# Reshaping a minibinder's interface with a Flammeovirga porin

The target is a porin family protein from Flammeovirga, and the binder is a 66-residue minibinder. All structures and binding outcomes here are computational estimates, and none has been measured.

Target sequence: MKNYLLPILLFSFCTFSSIQFANAQSFKIGGGIGNTFADHKLTNISGSDFNVSDNALAWKVFAGVGKKFLGIEGGYRSLGKVKANDGGYDYESKITGWDVSLRGKIQIGPIFGFAKAGAFWAKYENSGSGVQQPGTENDTRFLWGVGAGIILAERLELRLEWEAMDLSSDTHLSTLGLTTAVILGSND

Starting design: SFLEELFEVAQEANEVADKRGEEEAIALIIESMATVAEAVKAAVDGDEEKGIDILREYRRELRQLQ

The two are predicted to dock like this:
């Protein structure tokens, strides 16, 4: 099983590199910081719903490749520690993972708007005063986002970005962040 | 693979959009993003082959517009 993954990854890398030589116009690498907003809906025994909300510091590092309108971004991120209270029990989860997305961009001069759609491979590390069996849980969720930014001197990208990650019907995570990236190669 | 199809959609949609006026290019970008969102949701839900098929069908449409 694992021997098949390495040849597949190498083949994909070679294919990606060939496409870059023929068509790719720009590459970027960057990072960002932001705030994670968690919203968790609970139902009491009376059948009434109520919400628990939490905030956490988020960060990411990312790279991208693409052209004027569409590109692909990928990176590693932390959504921080997200707390929940269910039935009187407190726990915390640290959420990290990799993401990959398609980014669509419309640019007028140095200013642009964008949207993204992709996947987030989340890793949860559970801890807290009420948790006696801390553990790691993995999950894959849909990621989407929108935002706006500027490109300075055709080399520096600065973005304000809102992203949402659907983790379950009862738990929604979003982030608001500021990212910066250095653009390498030609920028059309 | 899914990632290869995704990259090809991005490349091919860029090529079509470059040949269009601004309004048509925006419409194509929106359609491309919506199609990719559908394909990614299928793959995340465990049906990667459905996601790949969605991308391949969209690529056929893009080639007809070139």
């Amino acid at each position: 099983m694992k021997n098949y993954l390495l040849p597949i990854l190498l083949f994909s890398f070679c294919t990606f590199s060939s496409i870059q030589f023929a068509n790719a116009q720009s590459f970027k690498i960057g990072g960002g910081i932001g705030n994670t907003f968690a919203d968790h809906k609970l139902t009491n025994i009376s059948g009434s719903d109520f919400n628990v909300s939490d905030n956490a510091l988020a960060w990411k590092v990312f790279a991208g490749v693409g052209k004027k309108f569409l590109g692909i971004e990928g990176g590693y991120r932390s959504l921080g520690k997200v707390k929940a209270n269910d039935g009187g029990y407190d726990y915390e989860s640290k959420i990290t993972g990799w993401d990959v997305s398609l980014r669509g961009k419309i640019q007028i001069g140095p200013i642009f708007g964008f949207a993204k759609a992709g996947a987030f491979w989340a890793k949860y590390e559970n801890s807290g005063s009420g948790v006696q069996q801390p553990g790691t849980e993995n999950d894959t969720r849909f990621l989407w986002g929108v935002g706006a930014g500027i490109i300075l001197a055709e080399r520096l990208e600065l973005r304000l970005e809102w992203e949402a990650m659907d983790l379950s019907s009862d738990t929604h995570l979003s982030t608001l962040g500021l990212t910066t990236a250095v653009i390498l190669g030609s920028n059309d | 693979s899914f990632l290869e199809e995704l990259f090809e959609v991005a490349q091919e949609a860029n090529e079509v959009a470059d040949k269009r006026g601004e309004e048509e290019a925006i419409a194509l970008i929106i359609e491309s993003m919506a199609t990719v969102a559908e394909a990614v949701k299928a793959a995340v839900d465990g049906d990667e082959e459905k996601g790949i098929d969605i991308l391949r069908e969209y690529r056929r449409e893009l080639r007809q517009l070139q």

The starting design lays two helices against the target's strands and an adjoining loop. Helix 1 touches target Ile72 and Leu102 and reaches the Lys67–Leu70 stretch, where binder Asn14 hydrogen-bonds to the backbone. Helix 2 runs from target Phe69 and Ile106, across Gly104 and Leu102, to Phe142 and Thr140. Each candidate adds a substitution to the incumbent, the best design so far.

## 1. I29F

Following I29F, the binder is predicted to bind far more weakly. Binder Ile29, on helix 2, rests against target Phe69, Gly104 and Ile106. With phenylalanine, no reliable pose emerges, suggesting that the ring is too bulky for this space.

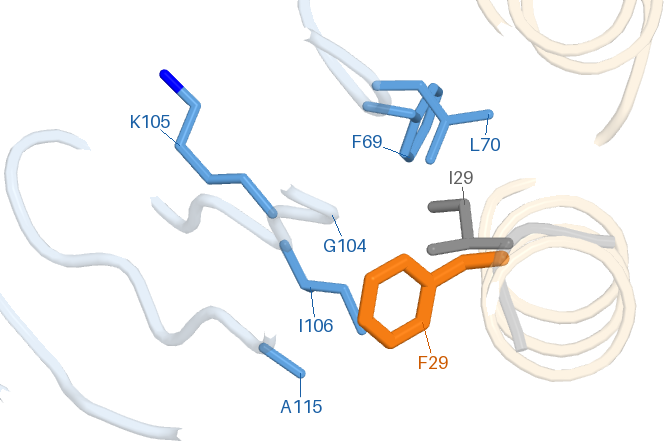
I29F near target Phe69, Gly104 and Ile106, with the old side chain gray, the new one orange and target residues blue. Only one of the repeated predictions is pictured each time, with dashes for its possible hydrogen bonds; some don't hold up in repeat predictions, and the text doesn't count them.

## 2. A17G

The A17G mutant is expected to bind much less avidly than the incumbent. Binder Ala17, on helix 1, sets its methyl group against target Phe69. Glycine removes that group and tends to loosen helices, either of which could explain why the candidate's placement becomes uncertain.

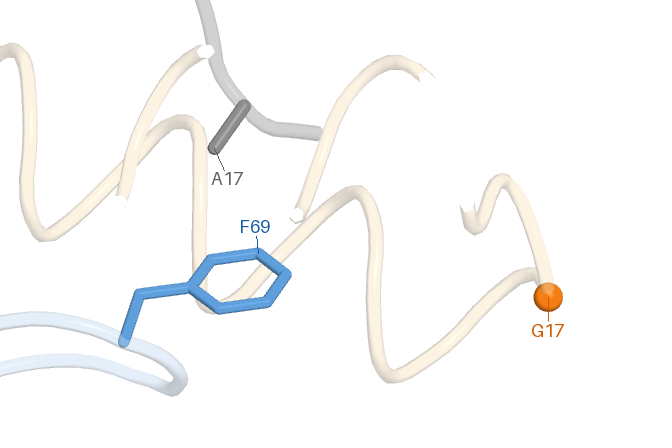
A17G beside target Phe69, with the variant laid onto the earlier design's pose.

## 3. D18N

The D18N variant is predicted to bind less avidly than the incumbent. Binder Asp18, on helix 1, only grazes target Lys68 and Phe69, yet the asparagine version cannot be placed reliably. Such light contact explains little, though a negative charge may be useful near the lysine.

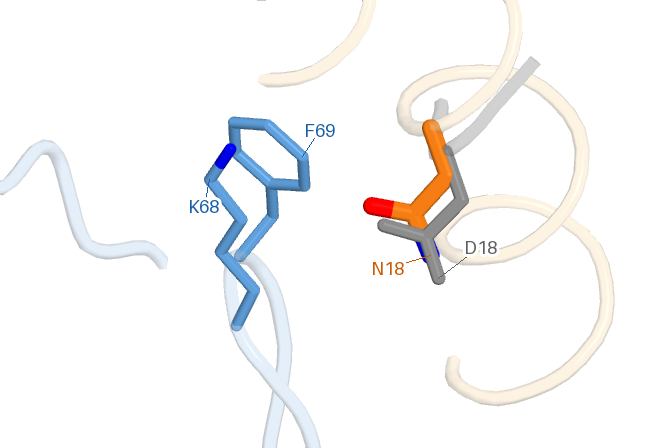
D18N beside target Lys68 and Phe69.

## 4. S32G

For S32G, the computed call is far worse. Binder Ser32, on helix 2, just brushes target Leu70, and glycine leaves the pose unresolved. The contact seems too slight to account for this, so a less stable helix is a plausible cause.

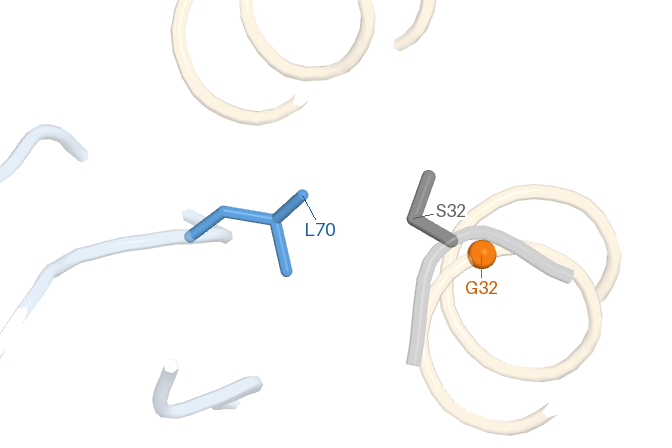
S32G next to target Leu70.

## 5. V40A

Introduced into this binder, V40A is a predicted setback. Binder Val40, on helix 2, covers target Gly118 and Ala119 beside Phe142. Alanine yields no dependable pose, probably because it cannot fill the room those small target residues leave.

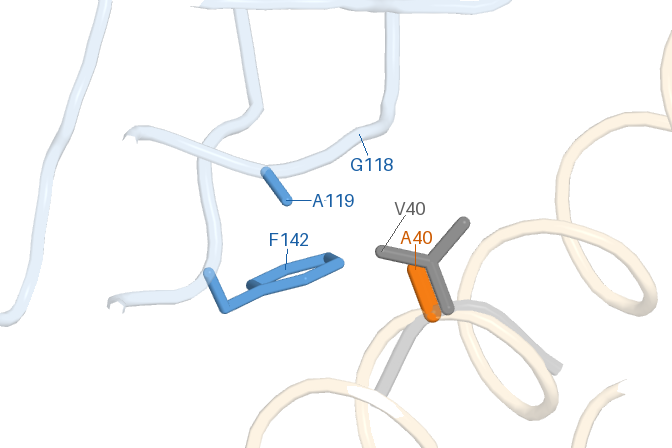
V40A with target Gly118, Ala119 and Phe142.

## 6. M33F

The modelled effect of M33F on binding is a reduction. Binder Met33, midway along helix 2, lies across target Leu102, Gly104 and Lys116. The candidate has no convincing placement, perhaps because a rigid ring cannot follow the surface as flexible methionine does.

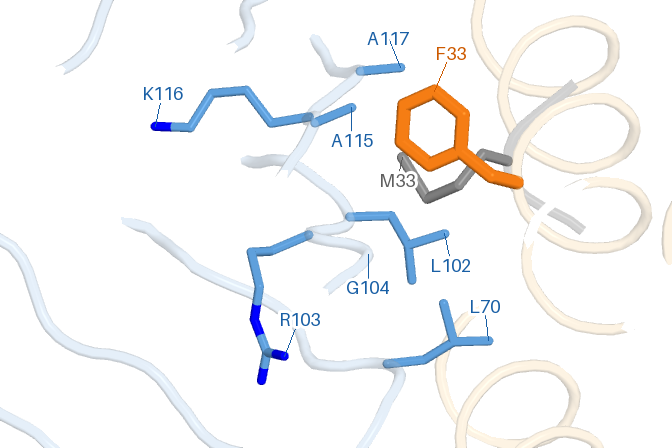
M33F among target Leu102, Gly104 and Lys116.

## 7. V44D

Following V44D, binding is expected to be far weaker. Binder Val44, on helix 2, sits against target Thr140 and Arg141, and aspartate gives no trustworthy pose. Despite the neighboring arginine, this spot appears to prefer nonpolar packing to a charge that is costly to bury.

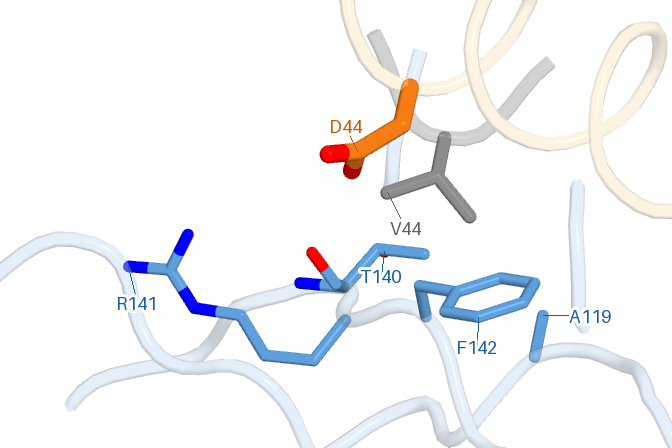
V44D near target Thr140, Arg141 and Phe142.

## 8. E4A

The E4A mutant is expected to bind about as the incumbent does. Neither glutamate nor alanine at this early position in helix 1 keeps steady contact with the target, which fits the neutral result. The starting design remains the incumbent.

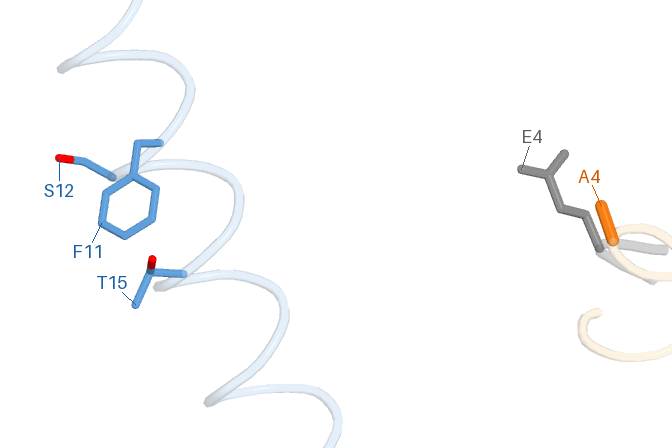
E4A with target Phe11, Ser12 and Thr15.

## 9. I29V

The I29V variant is predicted to bind more avidly, and it becomes the incumbent. Binder Val29 meets the same target residues as isoleucine did: Phe69, Gly104 and Ile106. Together with the phenylalanine result, this suggests a tight space where a smaller hydrophobic side chain lets helix 2 settle more comfortably.

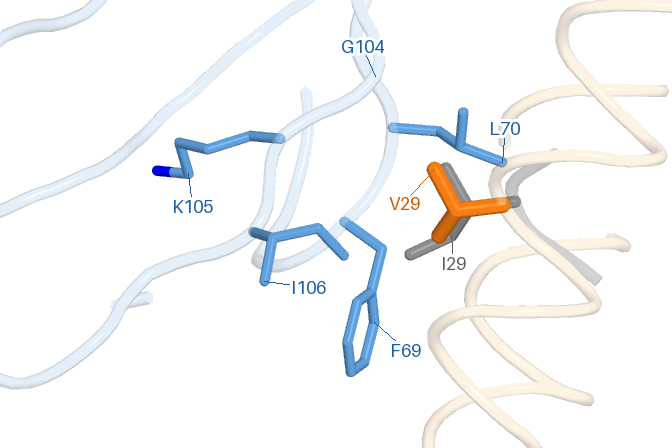
I29V against target Phe69, Gly104 and Ile106.

## 10. M33F

For M33F, now alongside binder Val29, the predicted call is far worse. In the incumbent, Met33 contacts target Leu102, Arg103, Gly104 and Lys116. Phenylalanine again leaves the placement in doubt, so trimming binder position 29 does not seem to make room for it.

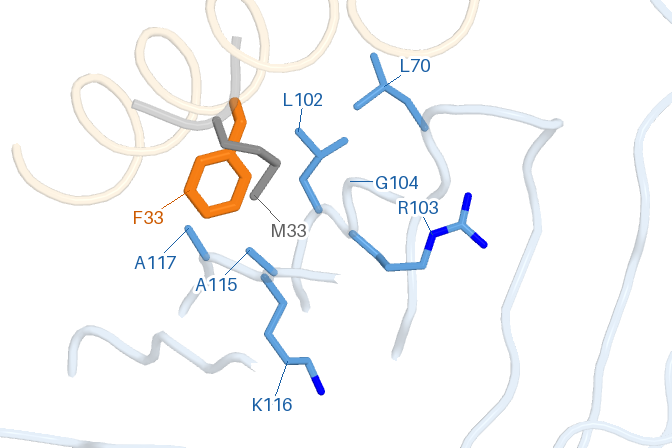
M33F beside target Leu102, Arg103, Gly104 and Lys116.

## 11. L6N

L6N is a neutral change for predicted binding and is not kept. Binder Leu6, on helix 1, leans on target Ile72 and Leu102, whereas polar asparagine only skims Leu102. This hydrophobic contact apparently contributes little.

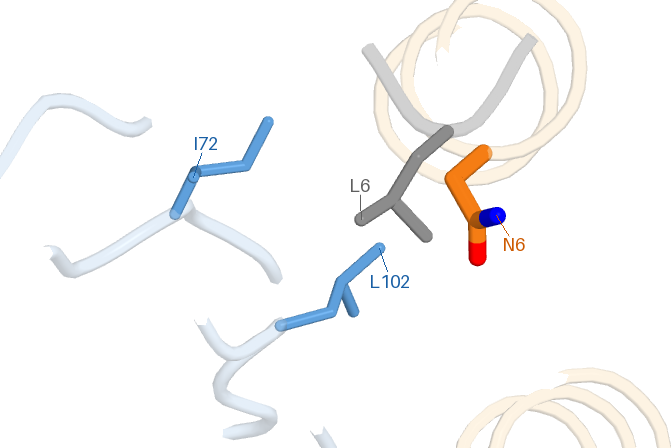
L6N near target Ile72 and Leu102.

## 12. I26F

The computed effect of I26F is an improvement, and it joins I29V in the incumbent. Binder position 26, early in helix 2, touches target Ile106 before and after, while a contact between binder Phe7 and target Phe16 disappears. The ring may cover Ile106 more fully, but the contacts alone do not explain the gain.

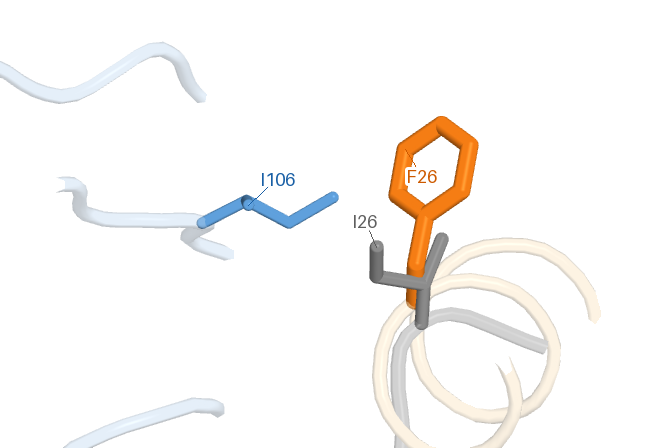
I26F against target Ile106.

## 13. V29W

Following V29W, the binder is predicted to bind far more weakly. Binder Val29 now nestles against target Phe69 and Gly104, and tryptophan produces no credible pose. Valine outperforms isoleucine here while both aromatics fare badly, which points to a size limit.

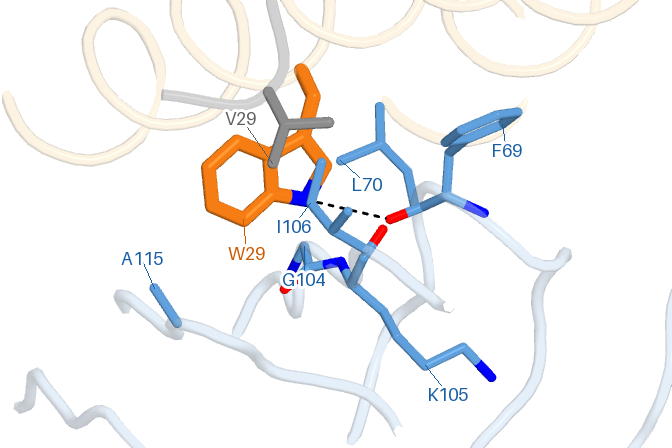
V29W near target Phe69, Gly104 and Ile106.

## 14. N14D

The N14D mutant is expected to bind more avidly, and it becomes the incumbent. Binder Asn14, on helix 1, lies against target Lys67 and Leu70 and hydrogen-bonds to the backbone of Phe69 and Leu70. Aspartate keeps those bonds, adds one to the Lys68 backbone, and packs against Lys67 and Phe69. A carboxylate accepts hydrogen bonds well and probably suits this lysine-bearing loop.

Elsewhere, binder Phe7 regains target Phe16, binder Met33 gains target Ala115 and Ala117, and binder Val44 loses a contact with target Phe142.

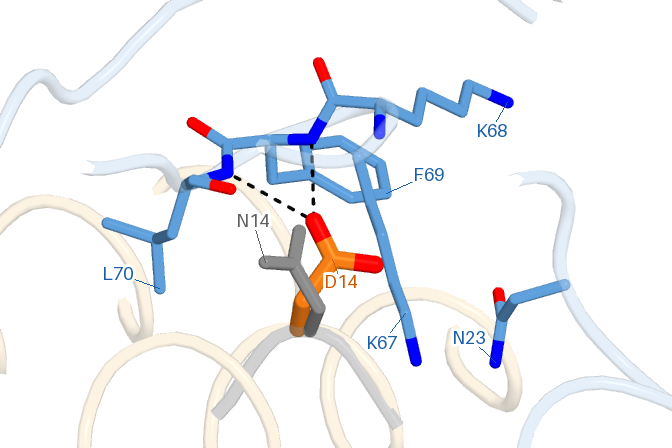
N14D with target Lys67, Lys68, Phe69 and Leu70, the old binder laid onto the new pose.

## 15. E5D

The E5D variant is predicted to bind about as well as the incumbent, which stays. The substitution shortens an acidic side chain on helix 1, and neither version engages the target consistently.

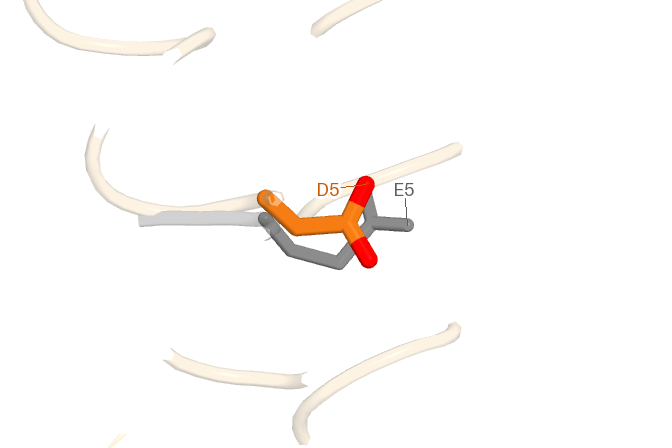
E5D, with no target residue close enough to be drawn.

## 16. K41R

For K41R, the computed call is no real difference, so binder Lys41 stays. On helix 2, arginine keeps lysine's contact with target Phe142 and adds a salt bridge to target Asp166. However, binder Phe7, Met33 and Val40 lose target Phe16, Ala117 and Ala119, respectively, which may offset the bridge.

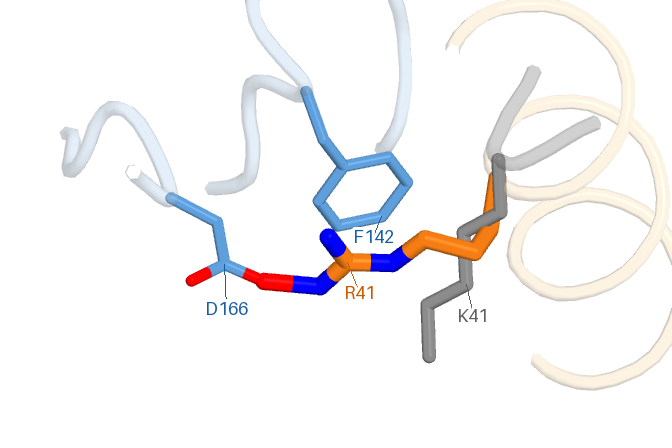
K41R with target Phe142 and Asp166.

## 17. M33F

Introduced into this incumbent, M33F is a large predicted setback. The ring keeps methionine's contacts with target Ala115, Lys116 and Ala117 but gives up Leu102 and Gly104. Binder Phe7, Val29 and Ser32 also lose target Phe16, Gly104 and Leu70, respectively, as though the ring props the binder away from the surface.

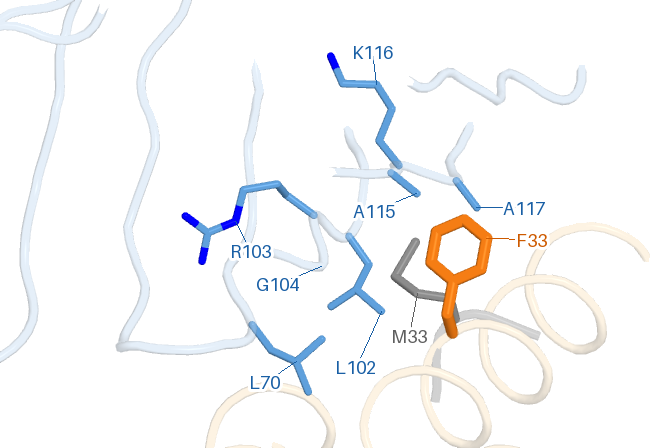
M33F among target Leu102, Gly104, Ala115, Lys116 and Ala117.

## What the predictions favor

The best design carries I29V, I26F and N14D. It is predicted to bind far better than the starting design, and its interface is modelled with confidence.

Final design: SFLEELFEVAQEADEVADKRGEEEAFALVIESMATVAEAVKAAVDGDEEKGIDILREYRRELRQLQ

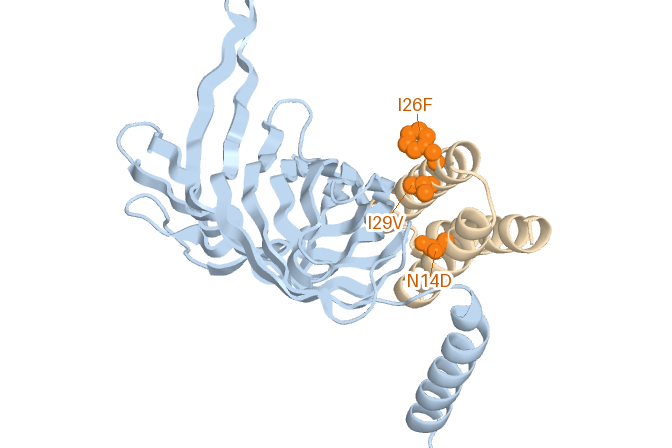
The final complex, with the target pale blue, the binder pale orange and side chains that differ from the start as orange spheres.

Along the target's strands, the predictions favor hydrophobic side chains of carefully matched size. Binder position 29 does best with compact valine against target Phe69 and Gly104, while position 26 suits phenylalanine against target Ile106. Flexible methionine at binder position 33 spans target Leu102, Gly104 and Ala115–Ala117. Valines at binder positions 40 and 44 cover the target's Gly118–Ala119 and Thr140–Phe142 patches.

At the target's Lys67–Leu70 stretch, the predictions favor aspartate at binder position 14 for backbone hydrogen bonds, alanine at 17 against target Phe69, and aspartate over asparagine at 18. The substitutions tried at binder positions 4, 5, 6 and 41 matter little. On the binder, the changes to avoid are aromatic rings at 29 or 33, glycine at 17 or 32, alanine at 40 and aspartate at 44.